Designing a minibinder against a STAS/SEC14 domain-containing protein

The target is a STAS/SEC14 domain-containing protein from Bacteroidota.

Target sequence: MKNNLLYKIKKDSKGDYLYIKSDDIITLESKINLLESFKNNKALPRNLRIFDSAGSSKLSFTLSGVRELMKKATEVTEEFDSIKYAIILNTALYVAYVIFAETITANSKFSIKVFSTLKAAKIWLEK

Starting binder sequence: DDEEALDVFAELLDEISKENFSNPVQQYEAIKEILKKNSPKIYKRFVQTLEDNDPFRDEDFDEDE

Predicted starting complex, target first:
Amino acid sequence: MKNNLLYKIKKDSKGDYLYIKSDDIITLESKINLLESFKNNKALPRNLRIFDSAGSSKLSFTLSGVRELMKKATEVTEEFDSIKYAIILNTALYVAYVIFAETITANSKFSIKVFSTLKAAKIWLEK
Amino acid sequence: DDEEALDVFAELLDEISKENFSNPVQQYEAIKEILKKNSPKIYKRFVQTLEDNDPFRDEDFDEDE
């Protein structure tokens, strides 16, 4: 069964990165499934960089779901040297959710950062 | 302490998530007030992300021009 809708592989000056165009409604299940797809995936770079274009998408879960996602992300990142996850959001509540996620993962190999513009996200991912 | 501040922050965000905002400015202002009162560090990051739109412009290569 083909499952190429999770992400596309794109290139920039630093190599490969994953591009995600998030759906209008983002479920906890969809982000758990994304993280699960990284497990045991030797084709992915060990310094994984992710650009998630969510924009005005709605998150259908609460902050407890964000805690669960960050726990899963930290666990999955043990297989990697690092994961950088840039997410573009322009809804104030969901920006606040991701800033909460930034705070609780501050000392892990999994780095997440929220941006409101594509340019800012790309600059961070290329650093 | 910082952990108590994070718990208060999480509780307040959960309350806002239950409201049906049709006006994104109203949601933004409500969250901004909560953060300003409860978590100055997170408040600064929140405002920088949403009001500045390009948080690296003054600190990155755009200033090198």

All structures and effects described here come from a structural model, so they are plausible predictions that no measurement has verified.

1. Problem: How does L13I/I31T/L50W, touching all three binder helices, compare with the starting design, our first baseline? Solution: It is expected to be a weaker binder. Originally, L13 rests against target L63, A96 and Y97, I31 against target A92 and L93, and L50 against target A92 and V95. The candidate cannot be placed reliably. Altered branching, a polar threonine or a bulky tryptophan could each disturb this hydrophobic fit.

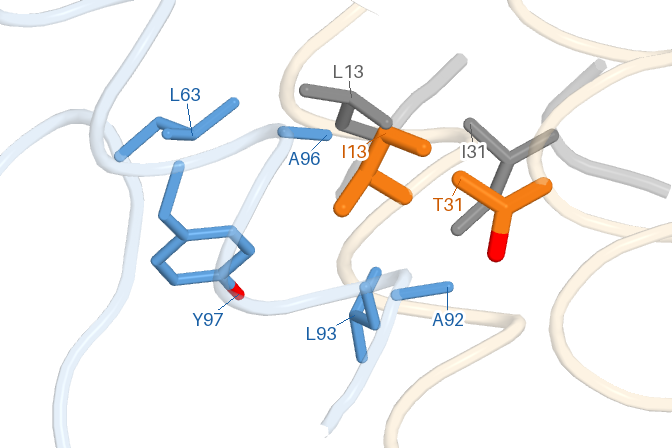
L13I and I31T (old side chains gray, new ones orange) beside target L63, A92, L93, A96 and Y97 (blue). Here and below, any dashes link polar atoms that lie close in one sampled model; the description keeps to bonds found in a majority of the models.

2. Problem: What does N53G/P55E/F56Q do in the binder's tail loop? Solution: Predicted binding is about the same. Glycine gives up the hydrogen bond from N53 to target S116, E55 loses proline's faint touch on target A120, and position 56 trades target I123 for K119. These tail contacts seem negotiable. The baseline stays.

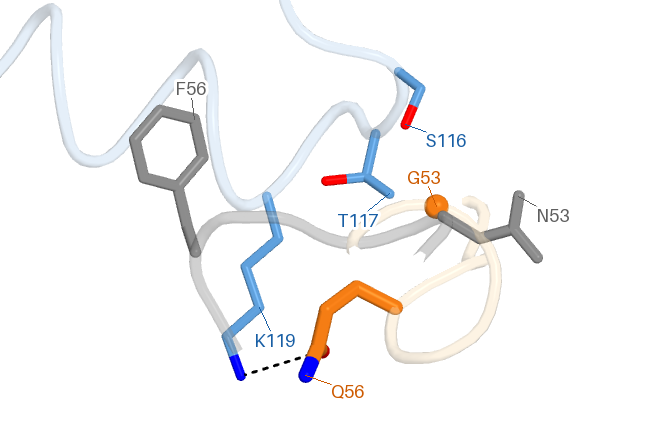
F56Q and N53G near target S116, T117 and K119, with the old binder overlaid on the new pose.

3. Problem: Does D2E, at the binder's N-terminus, matter? Solution: No real change in binding is expected. Neither acidic side chain holds a lasting contact with the target, so the extra length has little to act on.

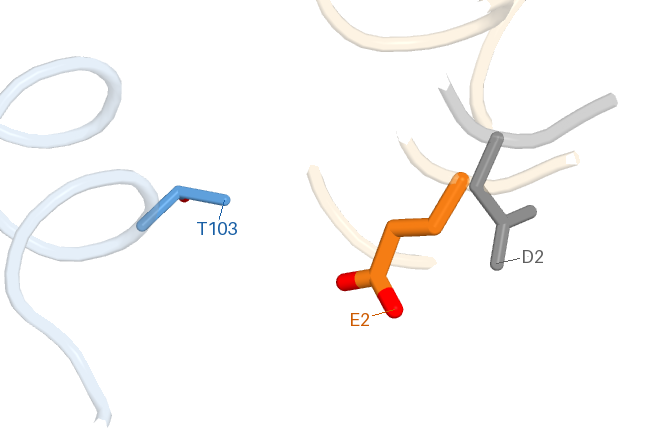
D2E, shown with target T103.

4. Problem: What about L50M alone, in helix 3? Solution: The candidate is expected to bind much like the baseline. Methionine covers target A92 and V95 just as leucine does, suggesting that either medium-sized hydrophobic residue suits this spot.

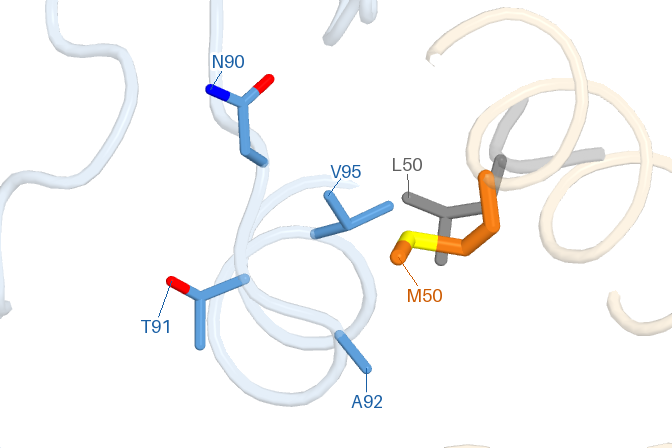
L50M beside target N90, T91, A92 and V95.

5. Problem: And the pair L50M/F61D? Solution: Again, predicted binding hardly moves. M50 keeps the same partners, while D61 grazes target L118 and K119, where phenylalanine had no stable contact. Binder N53 settles against target S116, and binder Q27 stops leaning on target L93. The starting design remains the baseline.

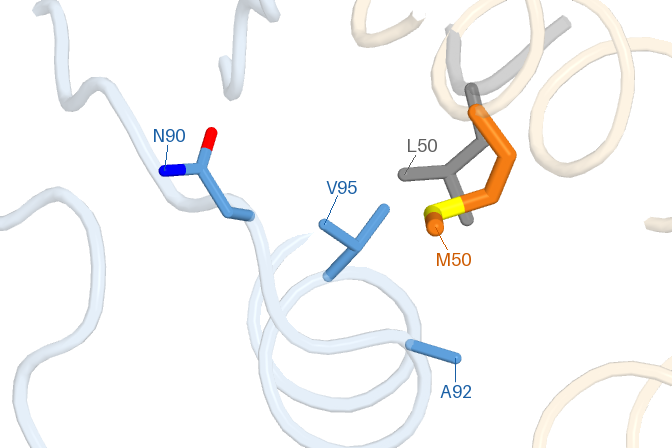
L50M with target N90, A92 and V95.

6. Problem: How does D14L/R45Y/D54M fare, changing helix 1, helix 3 and the tail? Solution: A far weaker binder is expected. In the baseline, R45 lies along target I99 and forms a salt bridge with target E102, which tyrosine cannot do. D14 only brushes target T62 and L63, and D54 target A120. With no trustworthy pose, the lost bridge is a suspect, but its effect is not isolated.

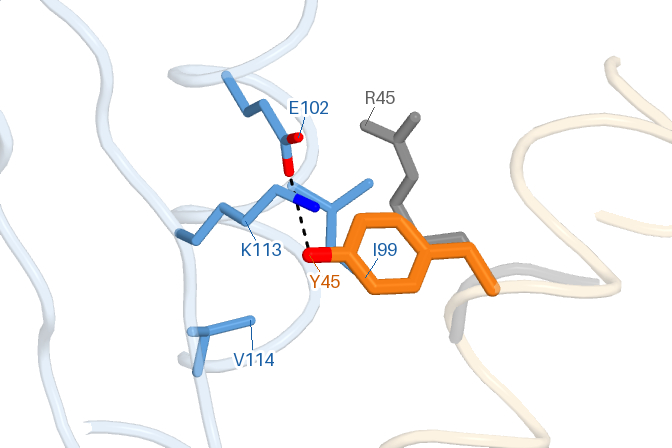
R45Y near target I99, E102, K113 and V114.

7. Problem: What follows from A10S/R45G/F56Y, spread over the same three segments? Solution: This candidate is expected to be a weaker binder. Its placement is uncertain, leaving only the old contacts to reason from. Serine adds polarity where A10 meets target F100, and tyrosine adds a hydroxyl where F56 meets target I123. Glycine removes the bridge to target E102 and may loosen helix 3. Both candidates lacking R45 have suffered, though each carries other substitutions.

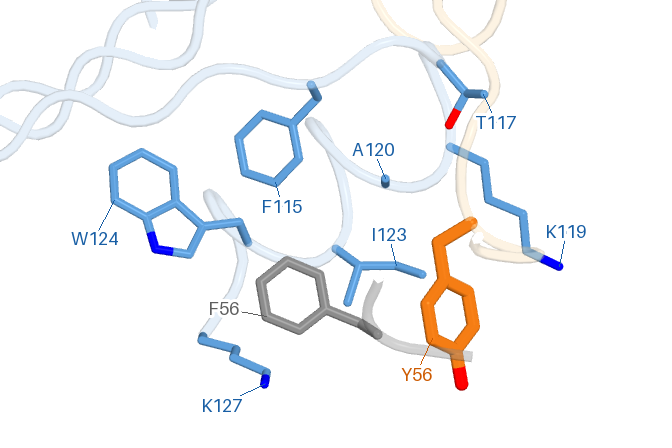
F56Y near target F115, K119, A120 and I123, with the candidate overlaid on the earlier pose.

8. Problem: What happens with F9M in helix 1 and D54E/E59L in the tail? Solution: Together they are expected to make a stronger binder, which becomes the baseline. M9 retains the contact with target F100, while neither E54 nor L59 engages the target steadily. Binder I42 now meets target I99, but binder L13 leaves target A96 and Y97, and binder Q27 eases off target L93. Flexible methionine may let the helices reseat, although these contacts do not clearly explain the gain.

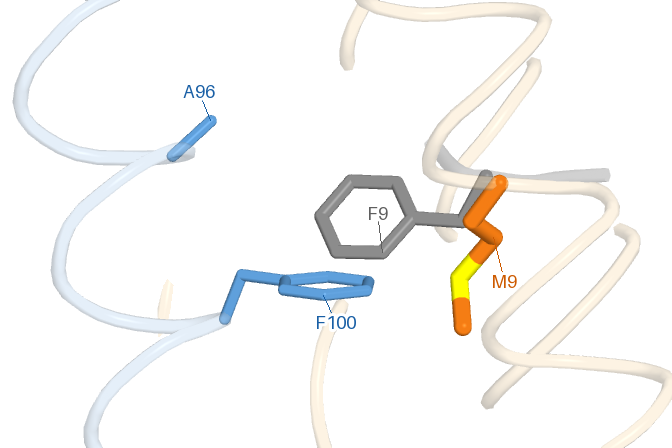
F9M beside target A96 and F100.

9. Problem: How does D14E/F46M, in helices 1 and 3, compare with this baseline? Solution: The expectation is a weaker binder. D14 now hydrogen-bonds to the backbone of target L63, whereas the longer E14 merely rests on target T62. M46 keeps phenylalanine's partners, target A92, V95, A96 and I99, but may fill the space less well. Either could outweigh a new contact between binder S17 and target L93.

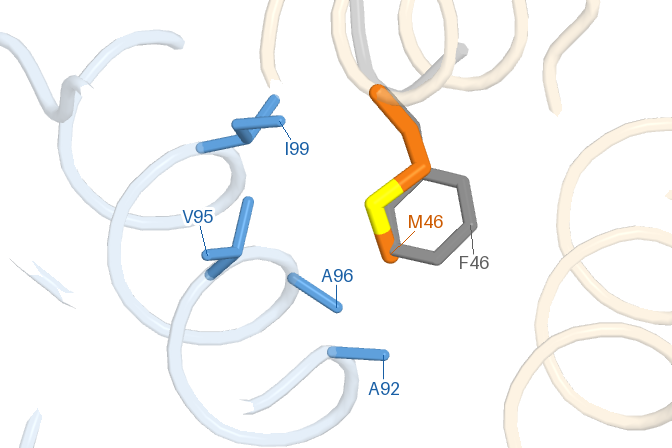
F46M against target A92, V95, A96 and I99.

10. Problem: What of Q48R/E54D, which alters helix 3 and restores the original residue 54? Solution: Binding is expected to stay level. Neither position engages the target consistently, before or after. This suggests that D54E contributed little to candidate 8. The baseline keeps E54.

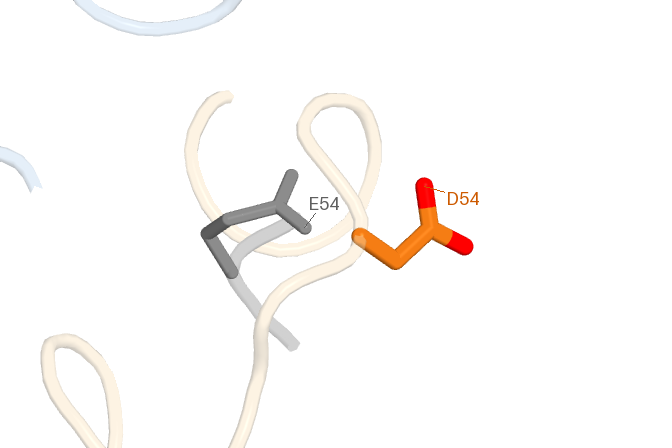
E54D, with the old binder overlaid on the new pose and no target residue close enough to draw.

11. Problem: What does L6M/T49V do in helices 1 and 3? Solution: The result is expected to be a stronger binder, and both substitutions are kept. M6 still covers target F100 and T103. V49 still meets target V95, V114 and F115, and its backbone hydrogen bond to target S116 survives. With partners unchanged, the gain may come from replacing threonine's hydroxyl with a methyl among hydrophobic neighbors, or from methionine fitting more closely.

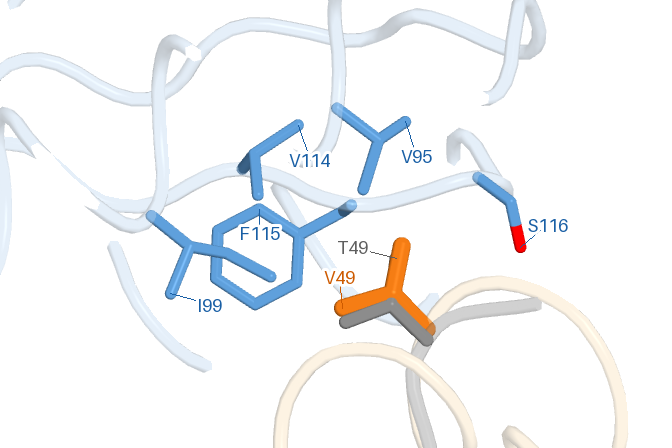
T49V with target V95, I99, V114, F115 and S116.

12. Problem: Does F56I, in the tail, make a difference? Solution: It is expected to be neither a stronger nor a weaker binder. By now F56 only skims target K119, so little is lost when isoleucine makes no lasting contact.

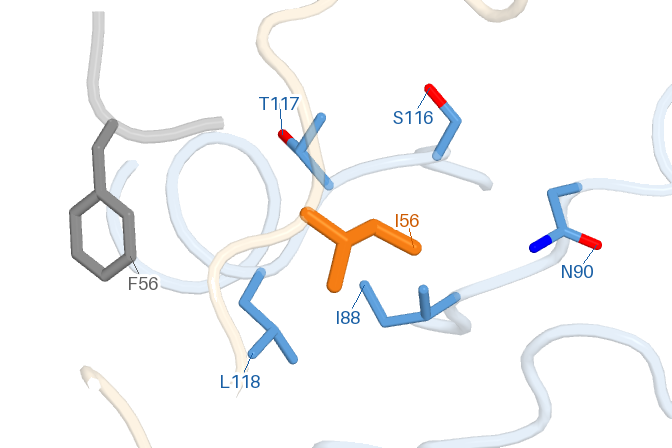
F56I near target I88, N90, S116, T117 and L118, with the old binder overlaid on the new pose.

13. Problem: How does L13I/D14S/L35K, in helices 1 and 2, turn out? Solution: It is expected to be a much weaker binder, and no dependable pose emerges. In the baseline, L13 sits against target L63 and F100, D14 grazes target T62, and L35 lies at the edge of target F100. Lysine may bring charge into a hydrophobic region, and beta-branched isoleucine may fit the helix poorly. L13I also appears in candidate 1, but never alone.

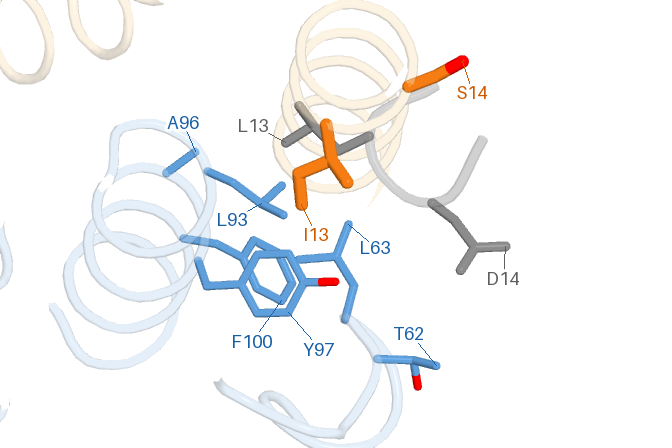
L13I and D14S near target T62, L63, L93, A96, Y97 and F100.

14. Problem: What about D7E/F56L, in helix 1 and the tail? Solution: Predicted binding is essentially unchanged. E7 preserves aspartate's salt bridge with target R67, so either acid seems to serve. L56 loses only a glancing contact with target K119. Neither substitution is kept.

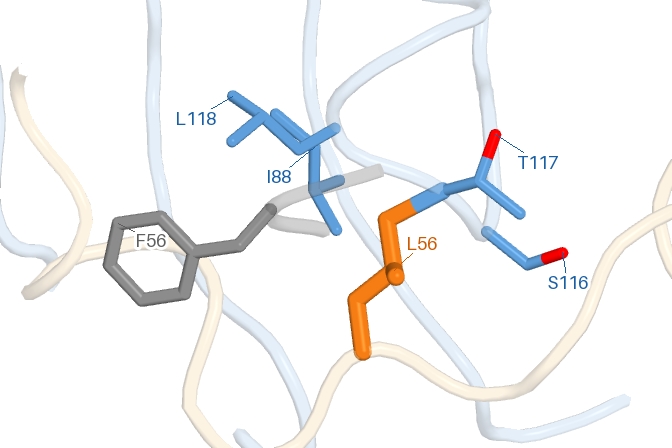
F56L near target I88, S116, T117 and L118, with the old binder overlaid on the new pose.

15. Problem: What comes of Q27Y/F46R/L50M, in helices 2 and 3? Solution: The model points to a far weaker binder and cannot settle on a pose. Arginine puts a charge where F46 lies among target A92, V95, A96 and I99, making it the likeliest cause. L50M was harmless earlier, but Q27Y, which enlarges a residue just reaching target L93, may contribute.

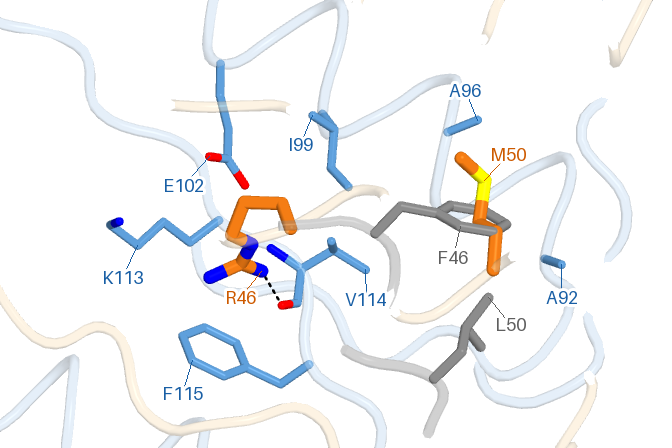
F46R and L50M near target A92, A96, I99, E102 and F115.

16. Problem: What does I42M do in helix 3? Solution: It is expected to give a stronger binder and is kept. Isoleucine meets target I99, while the longer methionine also reaches target F100 and T103, probably filling spare room. Binder D14 now hydrogen-bonds to target Y97 and the backbone of target L63, and binder I16 meets target L93. Since I42M is the only substitution, the gain belongs to it.

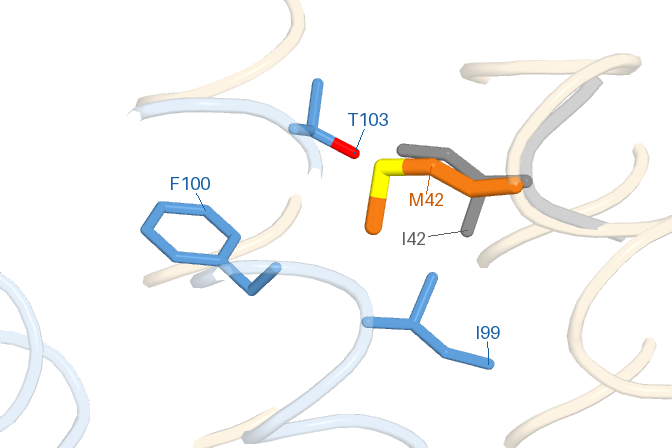
I42M against target I99, F100 and T103.

Candidate 16 is the best design, carrying L6M/F9M/I42M/T49V/D54E/E59L. Its interface is modelled with confidence, and it is expected to be a far stronger binder than the start.

Final binder sequence: DDEEAMDVMAELLDEISKENFSNPVQQYEAIKEILKKNSPKMYKRFVQVLEDNEPFRDLDFDEDE

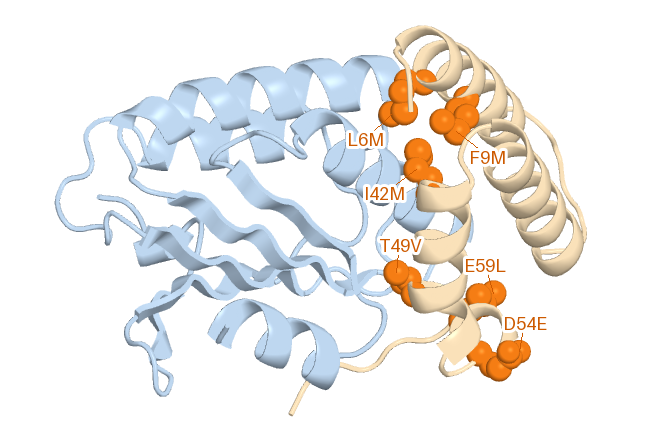
The final complex, with the target pale blue, the binder pale orange and the side chains that differ from the start as orange spheres.

The predictions favor close hydrophobic cover of the target helix running from A92 to T103. Binder M6, A10 and M42 surround target F100, with methionine's reach at 42 the best-isolated gain. Binder L13 meets target L63 and A96, while binder I16, Y28 and I31 cover target A92 and L93. On helix 3, they favor aromatic F46, nonpolar V49 and leucine or methionine at 50, all around target V95.

At the rim, the favored binder residues are an acid at 7 for target R67, aspartate at 14 for target L63 and Y97, and arginine at 45 for target E102, despite the like charge of target K113 nearby. The binder's N-terminus and tail tolerate varied substitutions with little predicted effect. Although the evidence comes from combined substitutions, the predictions argue against replacing binder L13, D14, R45 or F46, and against adding charge, polarity or tryptophan-sized bulk to the hydrophobic face.